# Design review: a minibinder against a deazaflavin-dependent oxidoreductase

The target was a bacterial deazaflavin-dependent oxidoreductase of the nitroreductase family.

Target sequence: MTSKNLPGAGSTTHDRPESTAEKEEFSSGGNRHLILLRGKVGLAIDTFVLWLTGYSLMTKQYTHANGLPYQPTLLLYTTGARSGKRRRCGLPYFRVDGQYIVRGSNGGGATDPHWCHNVRAHSDARIRIKGRTKRIEAHVAAGEERARVFKALSEMGESTEQYQAMCAPRELPLVVLREV

Starting binder sequence: GLAEAIDILLNIVDETDADIEEDADKEWKKALKKSKRLLKKLKKKRTKENLEEFMEFVLEGVLKAADDDDEVEDYAEEAIKEILEYLIENDLDN

Backbone model:
Amino acid sequence: MTSKNLPGAGSTTHDRPESTAEKEEFSSGGNRHLILLRGKVGLAIDTFVLWLTGYSLMTKQYTHANGLPYQPTLLLYTTGARSGKRRRCGLPYFRVDGQYIVRGSNGGGATDPHWCHNVRAHSDARIRIKGRTKRIEAHVAAGEERARVFKALSEMGESTEQYQAMCAPRELPLVVLREV
Amino acid sequence: GLAEAIDILLNIVDETDADIEEDADKEWKKALKKSKRLLKKLKKKRTKENLEEFMEFVLEGVLKAADDDDEVEDYAEEAIKEILEYLIENDLDN
């Protein structure tokens, strides 16, 4: 019996800062118990590898463990909504109509991840993807745009619909990262 | 063992190096070239000196990623060793 019901919806590992500790301002956004790289040391190692190569070990561990193909991952640099401090996290991403899309899945949790609050407060941000840093402007898709993006992501796989169901009643943020 | 991990890491670095854009970050370009050089040295001859040089390079990068967190400094070497072992067990079979 093939097993698993998805937290593989969580395979798109998302920024989720652990607790209130200041030293966790960067993270891969993944589900901690699925990752061999645990704690702040593991996150730092994954961040370095992702920075250097564009390859996330945490994403690889998750997708491999669940029999899924590797999910491309970027580093998102945001400005903290309240603190104003630089924040960073690793996020799986998708391409829709030439734009980068990331999901505020937070592993299916009840609240939006902190990076979503950050980009709502400070939309000017940066991404690092495939060894390049690019300036972007982030916005949360709404209305017809959200419907179109959601449909496109649903055609790419089942995880977007699954995360939306897990997040209920909150609406899964679909964030467009527009290169400027 | 370690030989397989070095090959995996070299493949990742080579793929990334092939995609370098002309205006890519100079610090990043230097880091990528250094990683490639150090991994090639390890592939050719796995001496204590070559391994230590590679581990030092990785540790420096990890510490930058951690913004000088003392806890990270204390445990980073052990974590890097675990990553290498994971790559050997999991990526060679897929």

All structures and binding effects described here were predicted rather than measured, and experiments might show something different.

## 1. Glycine 61 to leucine

The first candidate changed glycine 61 to leucine in the binder's third helix, where the glycine had only grazed the target's Phe48. The swap was predicted to be strongly deleterious. No reliable binding pose emerged, so the starting design was kept. A leucine side chain probably needed more room than this spot near Phe48 offered.

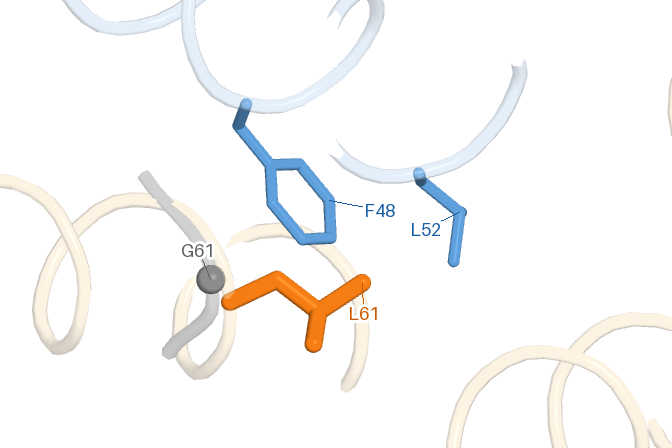
Glycine 61 (gray) to leucine (orange), overlaid on the earlier pose, with the target's Phe48 and Leu52 in blue. Here and below, any dashes link polar atoms that lie close in one sampled model; the text goes by what most predictions agree on, which may be fewer bonds.

## 2. Aspartate 68 to glycine, tyrosine 75 to phenylalanine

The binder's Asp68, in a loop, had no lasting target contact, and its Tyr75, in the fourth helix, brushed the target's Val41. Predicted binding was stronger with the two swaps, and this became the best design so far.

The pose shifted. Phe75 settled against the target's Lys40 and Ala44, and Gly68 lightly touched its Arg86. Binder Glu15 gained a salt bridge to target Lys60, while binder Lys64 and Ala65 replaced Trp28 against target Trp51. Losing the hydroxyl may have suited the ring to a largely nonpolar patch, and glycine may have eased the loop's turn, but neither swap was tested alone.

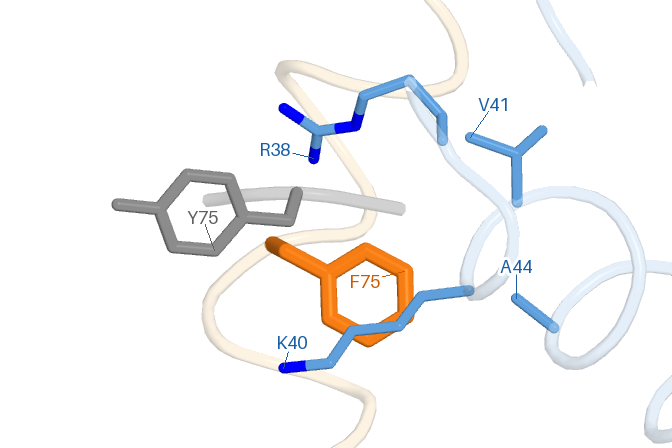
Tyrosine 75 to phenylalanine, with the old binder overlaid on the new pose, beside target Arg38, Lys40, Val41 and Ala44.

## 3. Tryptophan 28 to phenylalanine, valine 62 to alanine

In the binder's second helix, Trp28 had hydrogen-bonded to the backbone of target Leu52 and rested against that residue, Lys130 and Gly131. Binder Val62, in the third helix, touched target Ala44. The predicted effect was strongly negative, and the candidate could not be placed with confidence. Phenylalanine lacks tryptophan's hydrogen-bond donor and alanine offers less nonpolar surface than valine, so either loss could have mattered.

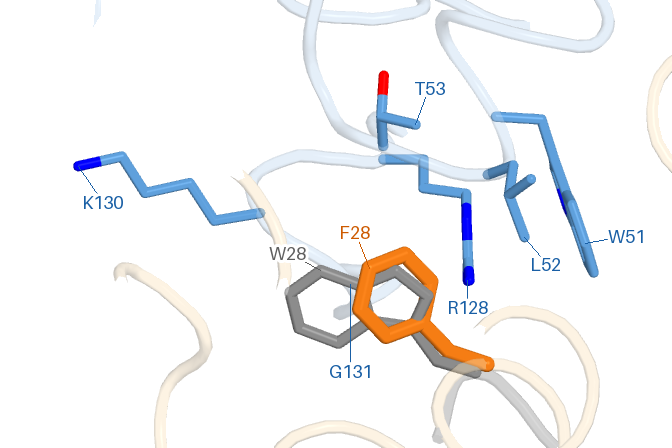
Tryptophan 28 to phenylalanine, near target Trp51, Leu52, Lys130 and Gly131.

## 4. Aspartate 70 to tyrosine, tyrosine 86 to asparagine

Both swaps lay in the binder's fourth helix, where Asp70 formed salt bridges with the target's Lys85 and Arg87, and binder Tyr86 had no steady partner. This candidate was expected to be a weaker binder and was dropped. Tyr70 leaned on target Lys85, but both salt bridges were gone, and Asn86 made no lasting contact. Removing a negative charge beside a basic strand seemed the likelier cause.

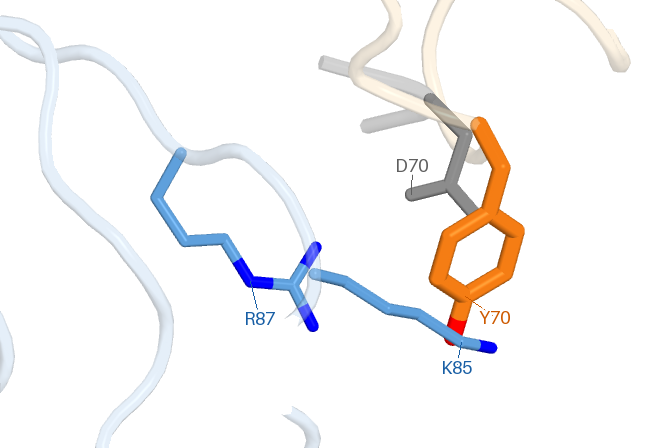
Aspartate 70 to tyrosine, with target Lys85 and Arg87.

## 5. Glutamate 4 to aspartate, tryptophan 28 to arginine

The binder's Glu4, in the first helix, had no stable contact, while its Trp28 bonded to the backbone of target Leu52 and also lay against Lys130 and Gly131. The pair was predicted to be beneficial, and both swaps were carried forward.

Arg28 hydrogen-bonded to the target backbone at Leu52, Thr53 and Lys130, despite the like charge of target Arg128 nearby. Binder Val62 and Ile80 picked up target Ile45, and binder Phe75 reached target Val41. Arginine's length and donor groups plausibly suited the exposed backbone carbonyls. Asp4 still had no steady partner, though a contribution from it could not be excluded.

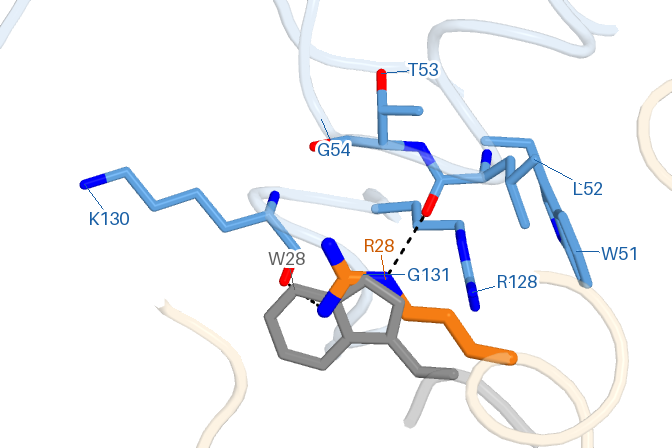
Tryptophan 28 to arginine, among target Leu52, Thr53, Arg128, Lys130 and Gly131.

## 6. Isoleucine 12 to leucine

Ile12, in the binder's first helix, sat against the target's Thr53 and Leu57. Swapping it for leucine was expected to enhance affinity, making this the best design so far. Leu12 kept both partners and added the target's Tyr55 and Lys60, although binder Ile8 lost target Leu34. The two side chains are the same size, so the gain probably came from shape, with leucine branching farther from the backbone. Its greater preference for helices may also have helped.

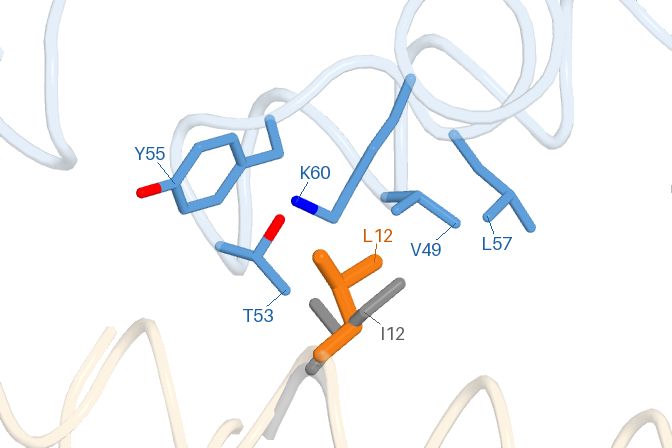
Isoleucine 12 to leucine, with target Val49, Thr53, Tyr55, Leu57 and Lys60.

## 7. Glutamate 27 to valine, arginine 28 to serine

In the binder's second helix, Glu27 lay against target Trp51, and Arg28 bonded to the backbone of target Leu52 while touching Gly131. Predicted binding was much weaker after these swaps, with no dependable pose. Serine was probably too short to reach the backbone that both tryptophan and arginine had engaged. Valine, a poorer helix former than glutamate, may have shared the blame.

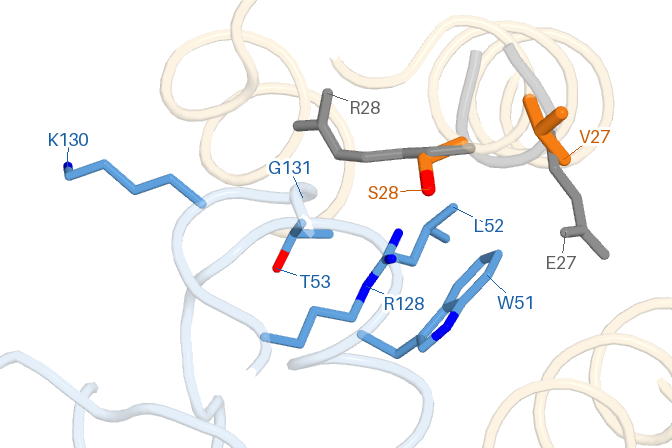
Arginine 28 to serine and glutamate 27 to valine, overlaid on the earlier pose near target Trp51, Leu52 and Gly131.

## 8. Leucine 32 to lysine, phenylalanine 75 to tyrosine

The binder's Leu32, in the second helix, contacted target Leu52, and its Phe75 covered target Lys40, Val41 and Ala44. Together the swaps were predicted to be highly deleterious, and no trustworthy pose was found. Both added polarity to nonpolar contacts. The starting design had docked with Tyr75, which cast suspicion on the new charge at position 32, but the two effects were not separated.

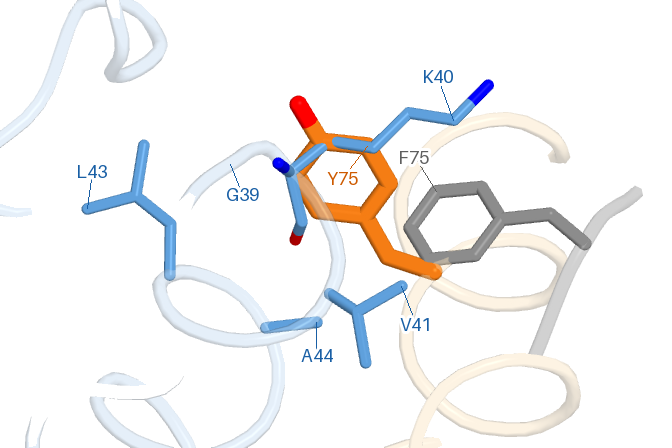
Phenylalanine 75 to tyrosine, overlaid on the earlier pose beside target Lys40, Val41 and Ala44.

## 9. Glutamate 15 to tyrosine

Glu15, in the binder's first helix, formed a salt bridge with target Lys60. Tyrosine here was expected to reduce affinity sharply. The new ring found no steady partner, binder Leu12 lost its contact with Lys60, and binder Thr16 lost its hydrogen bond to the backbone of target Thr53. The charge pair had apparently helped hold this stretch of helix against the target.

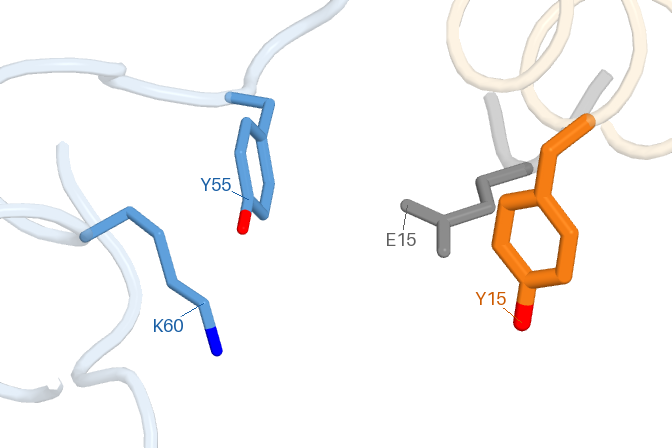
Glutamate 15 to tyrosine, with target Tyr55 and Lys60.

## 10. Alanine 5 to proline, leucine 9 to proline

These residues of the binder's first helix made only glancing contacts, Ala5 with target Leu34 and Leu9 with target Leu57. The candidate was expected to be a far weaker binder, and its placement was uncertain. Proline cannot donate a backbone hydrogen bond, so the swaps probably distorted the helix that presented Leu12, Glu15 and Thr16.

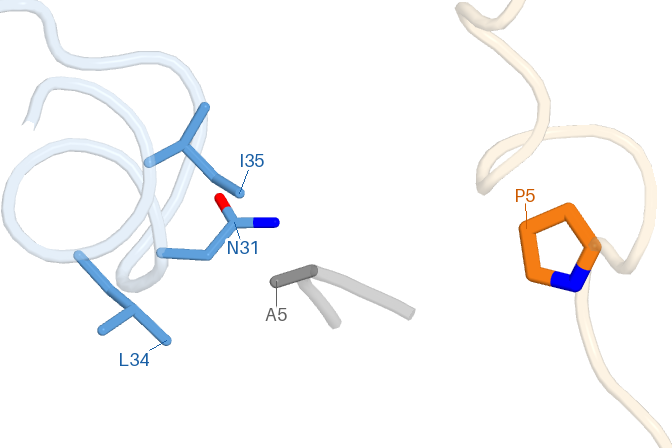
Alanine 5 to proline, overlaid on the earlier pose near target Asn31, Leu34 and Ile35.

## 11. Glutamate 71 to aspartate

Early in the binder's fourth helix, Glu71 lay along target Arg87 and formed a salt bridge with it. The predicted effect of shortening it was strongly negative. Asp71 hardly reached Arg87, and a new salt bridge from binder Asp69 to target Arg88 did not compensate. Since the charge was unchanged, this position seemed to need glutamate's extra length.

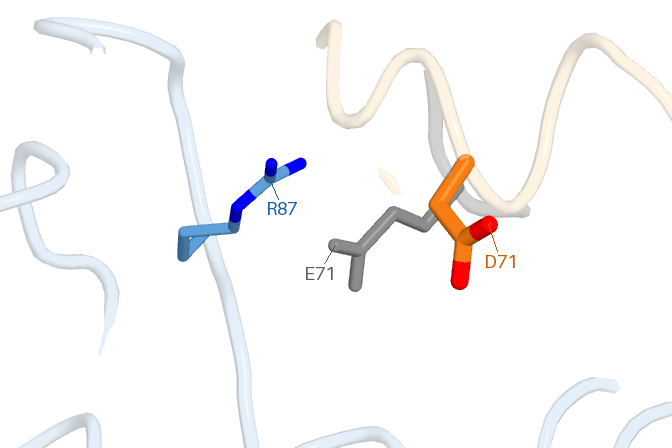
Glutamate 71 to aspartate, beside target Arg87.

## 12. Leucine 2 to valine, leucine 12 to phenylalanine

In the binder's first helix, Leu2 had no regular partner, whereas Leu12 nestled among target Thr53, Tyr55, Leu57 and Lys60. With both swapped, predicted binding was far weaker. Phe12 kept all those partners and added target Val49, while Val2 remained without one, so the contacts did not explain the decline. The ring may have crowded the site, or valine may have weakened the start of the helix.

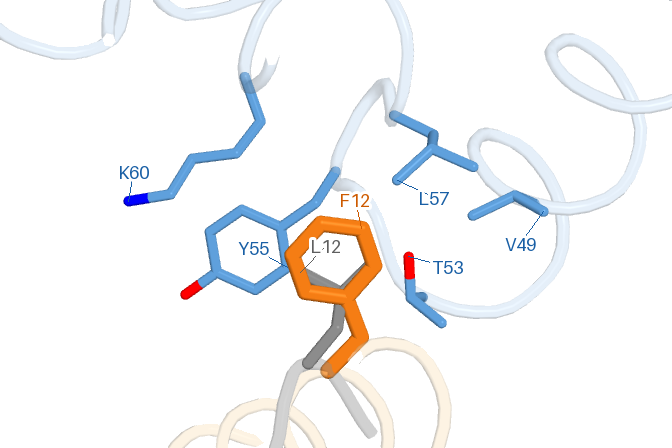
Leucine 12 to phenylalanine, among target Val49, Thr53, Tyr55, Leu57 and Lys60.

## 13. Aspartate 19 to leucine, aspartate 69 to tryptophan

The binder's Asp19, in the first helix, skimmed target Tyr55 and Lys130. Its loop residue Asp69 touched target Arg86, formed a salt bridge with Arg87 and hydrogen-bonded to the backbone of Arg88. The swaps were expected to reduce affinity greatly, and they left no convincing pose. Replacing a small, well-connected acid with a bulky neutral ring was the likelier problem, although Leu19 may have contributed.

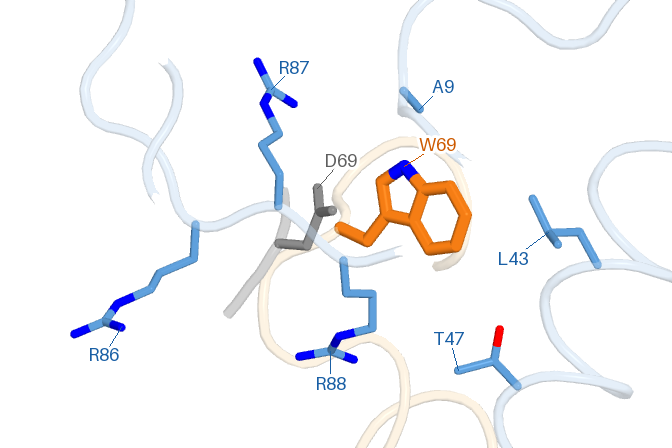
Aspartate 69 to tryptophan, near target Arg86, Arg87 and Arg88.

## 14. Valine 62 to leucine

Val62, in the binder's third helix, fitted against target Ala44 and Ile45. Leucine was predicted to be markedly deleterious. It kept Ala44 but traded Ile45 for target Phe48, and binder Ile80 also lost Ile45. The longer side chain probably disturbed the close fit around that target residue.

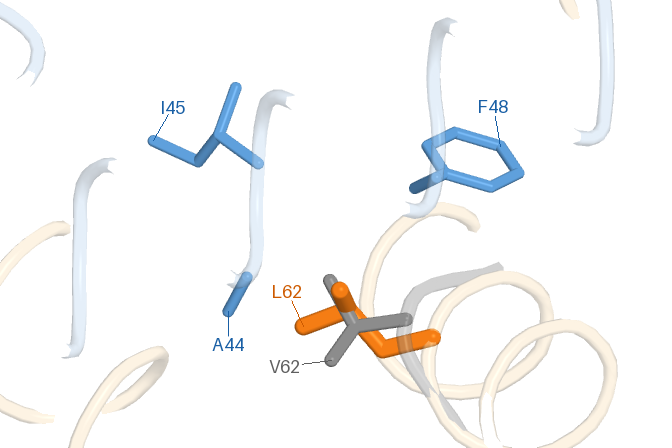
Valine 62 to leucine, with target Ala44, Ile45 and Phe48.

## 15. Phenylalanine 75 to lysine, leucine 87 to phenylalanine

In the binder's fourth helix, Phe75 rested on target Lys40, Val41 and Ala44, while binder Leu87 had no persistent contact. This candidate was expected to be a much weaker binder. Lys75 held none of the ring's contacts, and binder Asp70 lost its salt bridges to target Lys85 and Arg87, although the new Phe87 reached target Leu36. Lysine probably fitted poorly on a nonpolar patch beside target Lys40, but it was not tested alone.

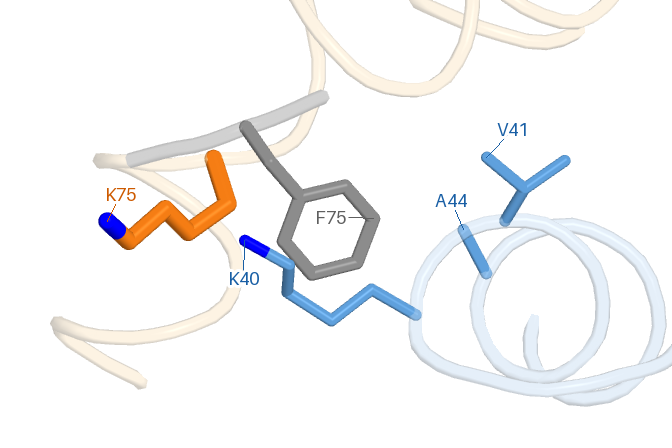
Phenylalanine 75 to lysine, with target Lys40, Val41 and Ala44.

## 16. Glutamate 21 to aspartate

Glu21, in the loop after the binder's first helix, formed a salt bridge with target Arg132. The swap was predicted to be neutral and was not adopted. Asp21 preserved the bridge, although binder Asp23 lost its own to the same arginine. The loop may have been flexible enough to accommodate either acid.

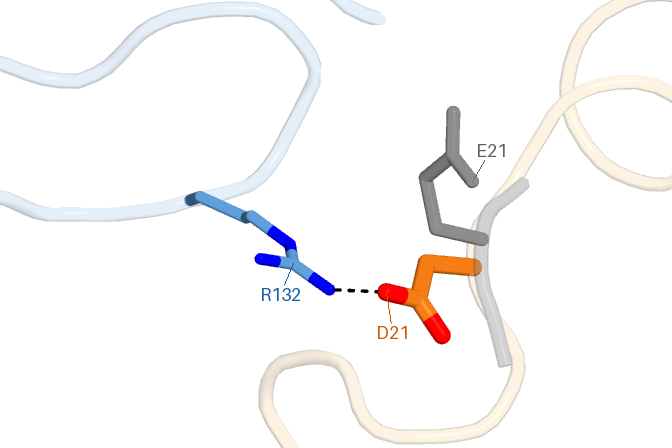
Glutamate 21 to aspartate, beside target Arg132.

## The final design and the target's preferences

Candidate 6 was the best overall, with a confidently modelled interface and much stronger predicted binding than the start. It carried glutamate 4 to aspartate, isoleucine 12 to leucine, tryptophan 28 to arginine, aspartate 68 to glycine and tyrosine 75 to phenylalanine.

Final binder sequence: GLADAIDILLNLVDETDADIEEDADKERKKALKKSKRLLKKLKKKRTKENLEEFMEFVLEGVLKAADGDDEVEDFAEEAIKEILEYLIENDLDN

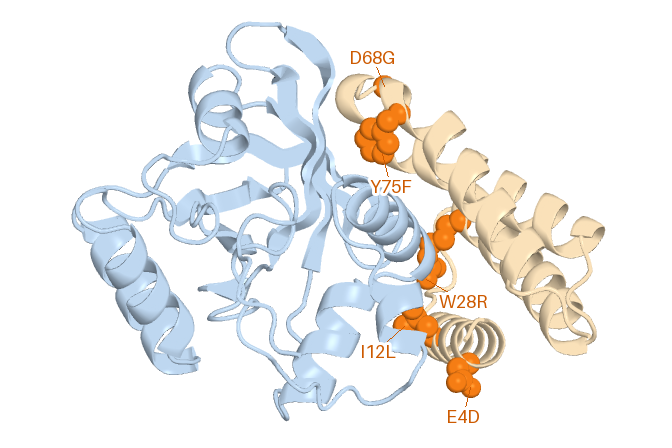
The final complex, with the target pale blue, the binder pale orange and the side chains that differ from the start as orange spheres.

The predictions favored closely fitted nonpolar side chains along the target's largely helical stretch from Lys40 to Lys60. On the binder, these were leucine at 12 and 32, valine at 62 and phenylalanine at 75. Binder position 28 appeared to need a long hydrogen-bond donor that could reach the backbone of target Leu52, with arginine present in the best candidates.

Around that core, the predictions favored acids facing the target's basic residues: binder Glu15 against target Lys60, and binder Asp69, Asp70 and Glu71 against the target strand from Lys85 to Arg88. Position 71 called for glutamate's reach, whereas either acid served at 21. The predictions argued against extra bulk at binder positions 61 and 62 and against losing the charge at 15. Less certainly, because the swaps came in pairs, they also disfavored an aromatic ring at 12, 69 or 70, lysine at 32 or 75, and proline in the first helix.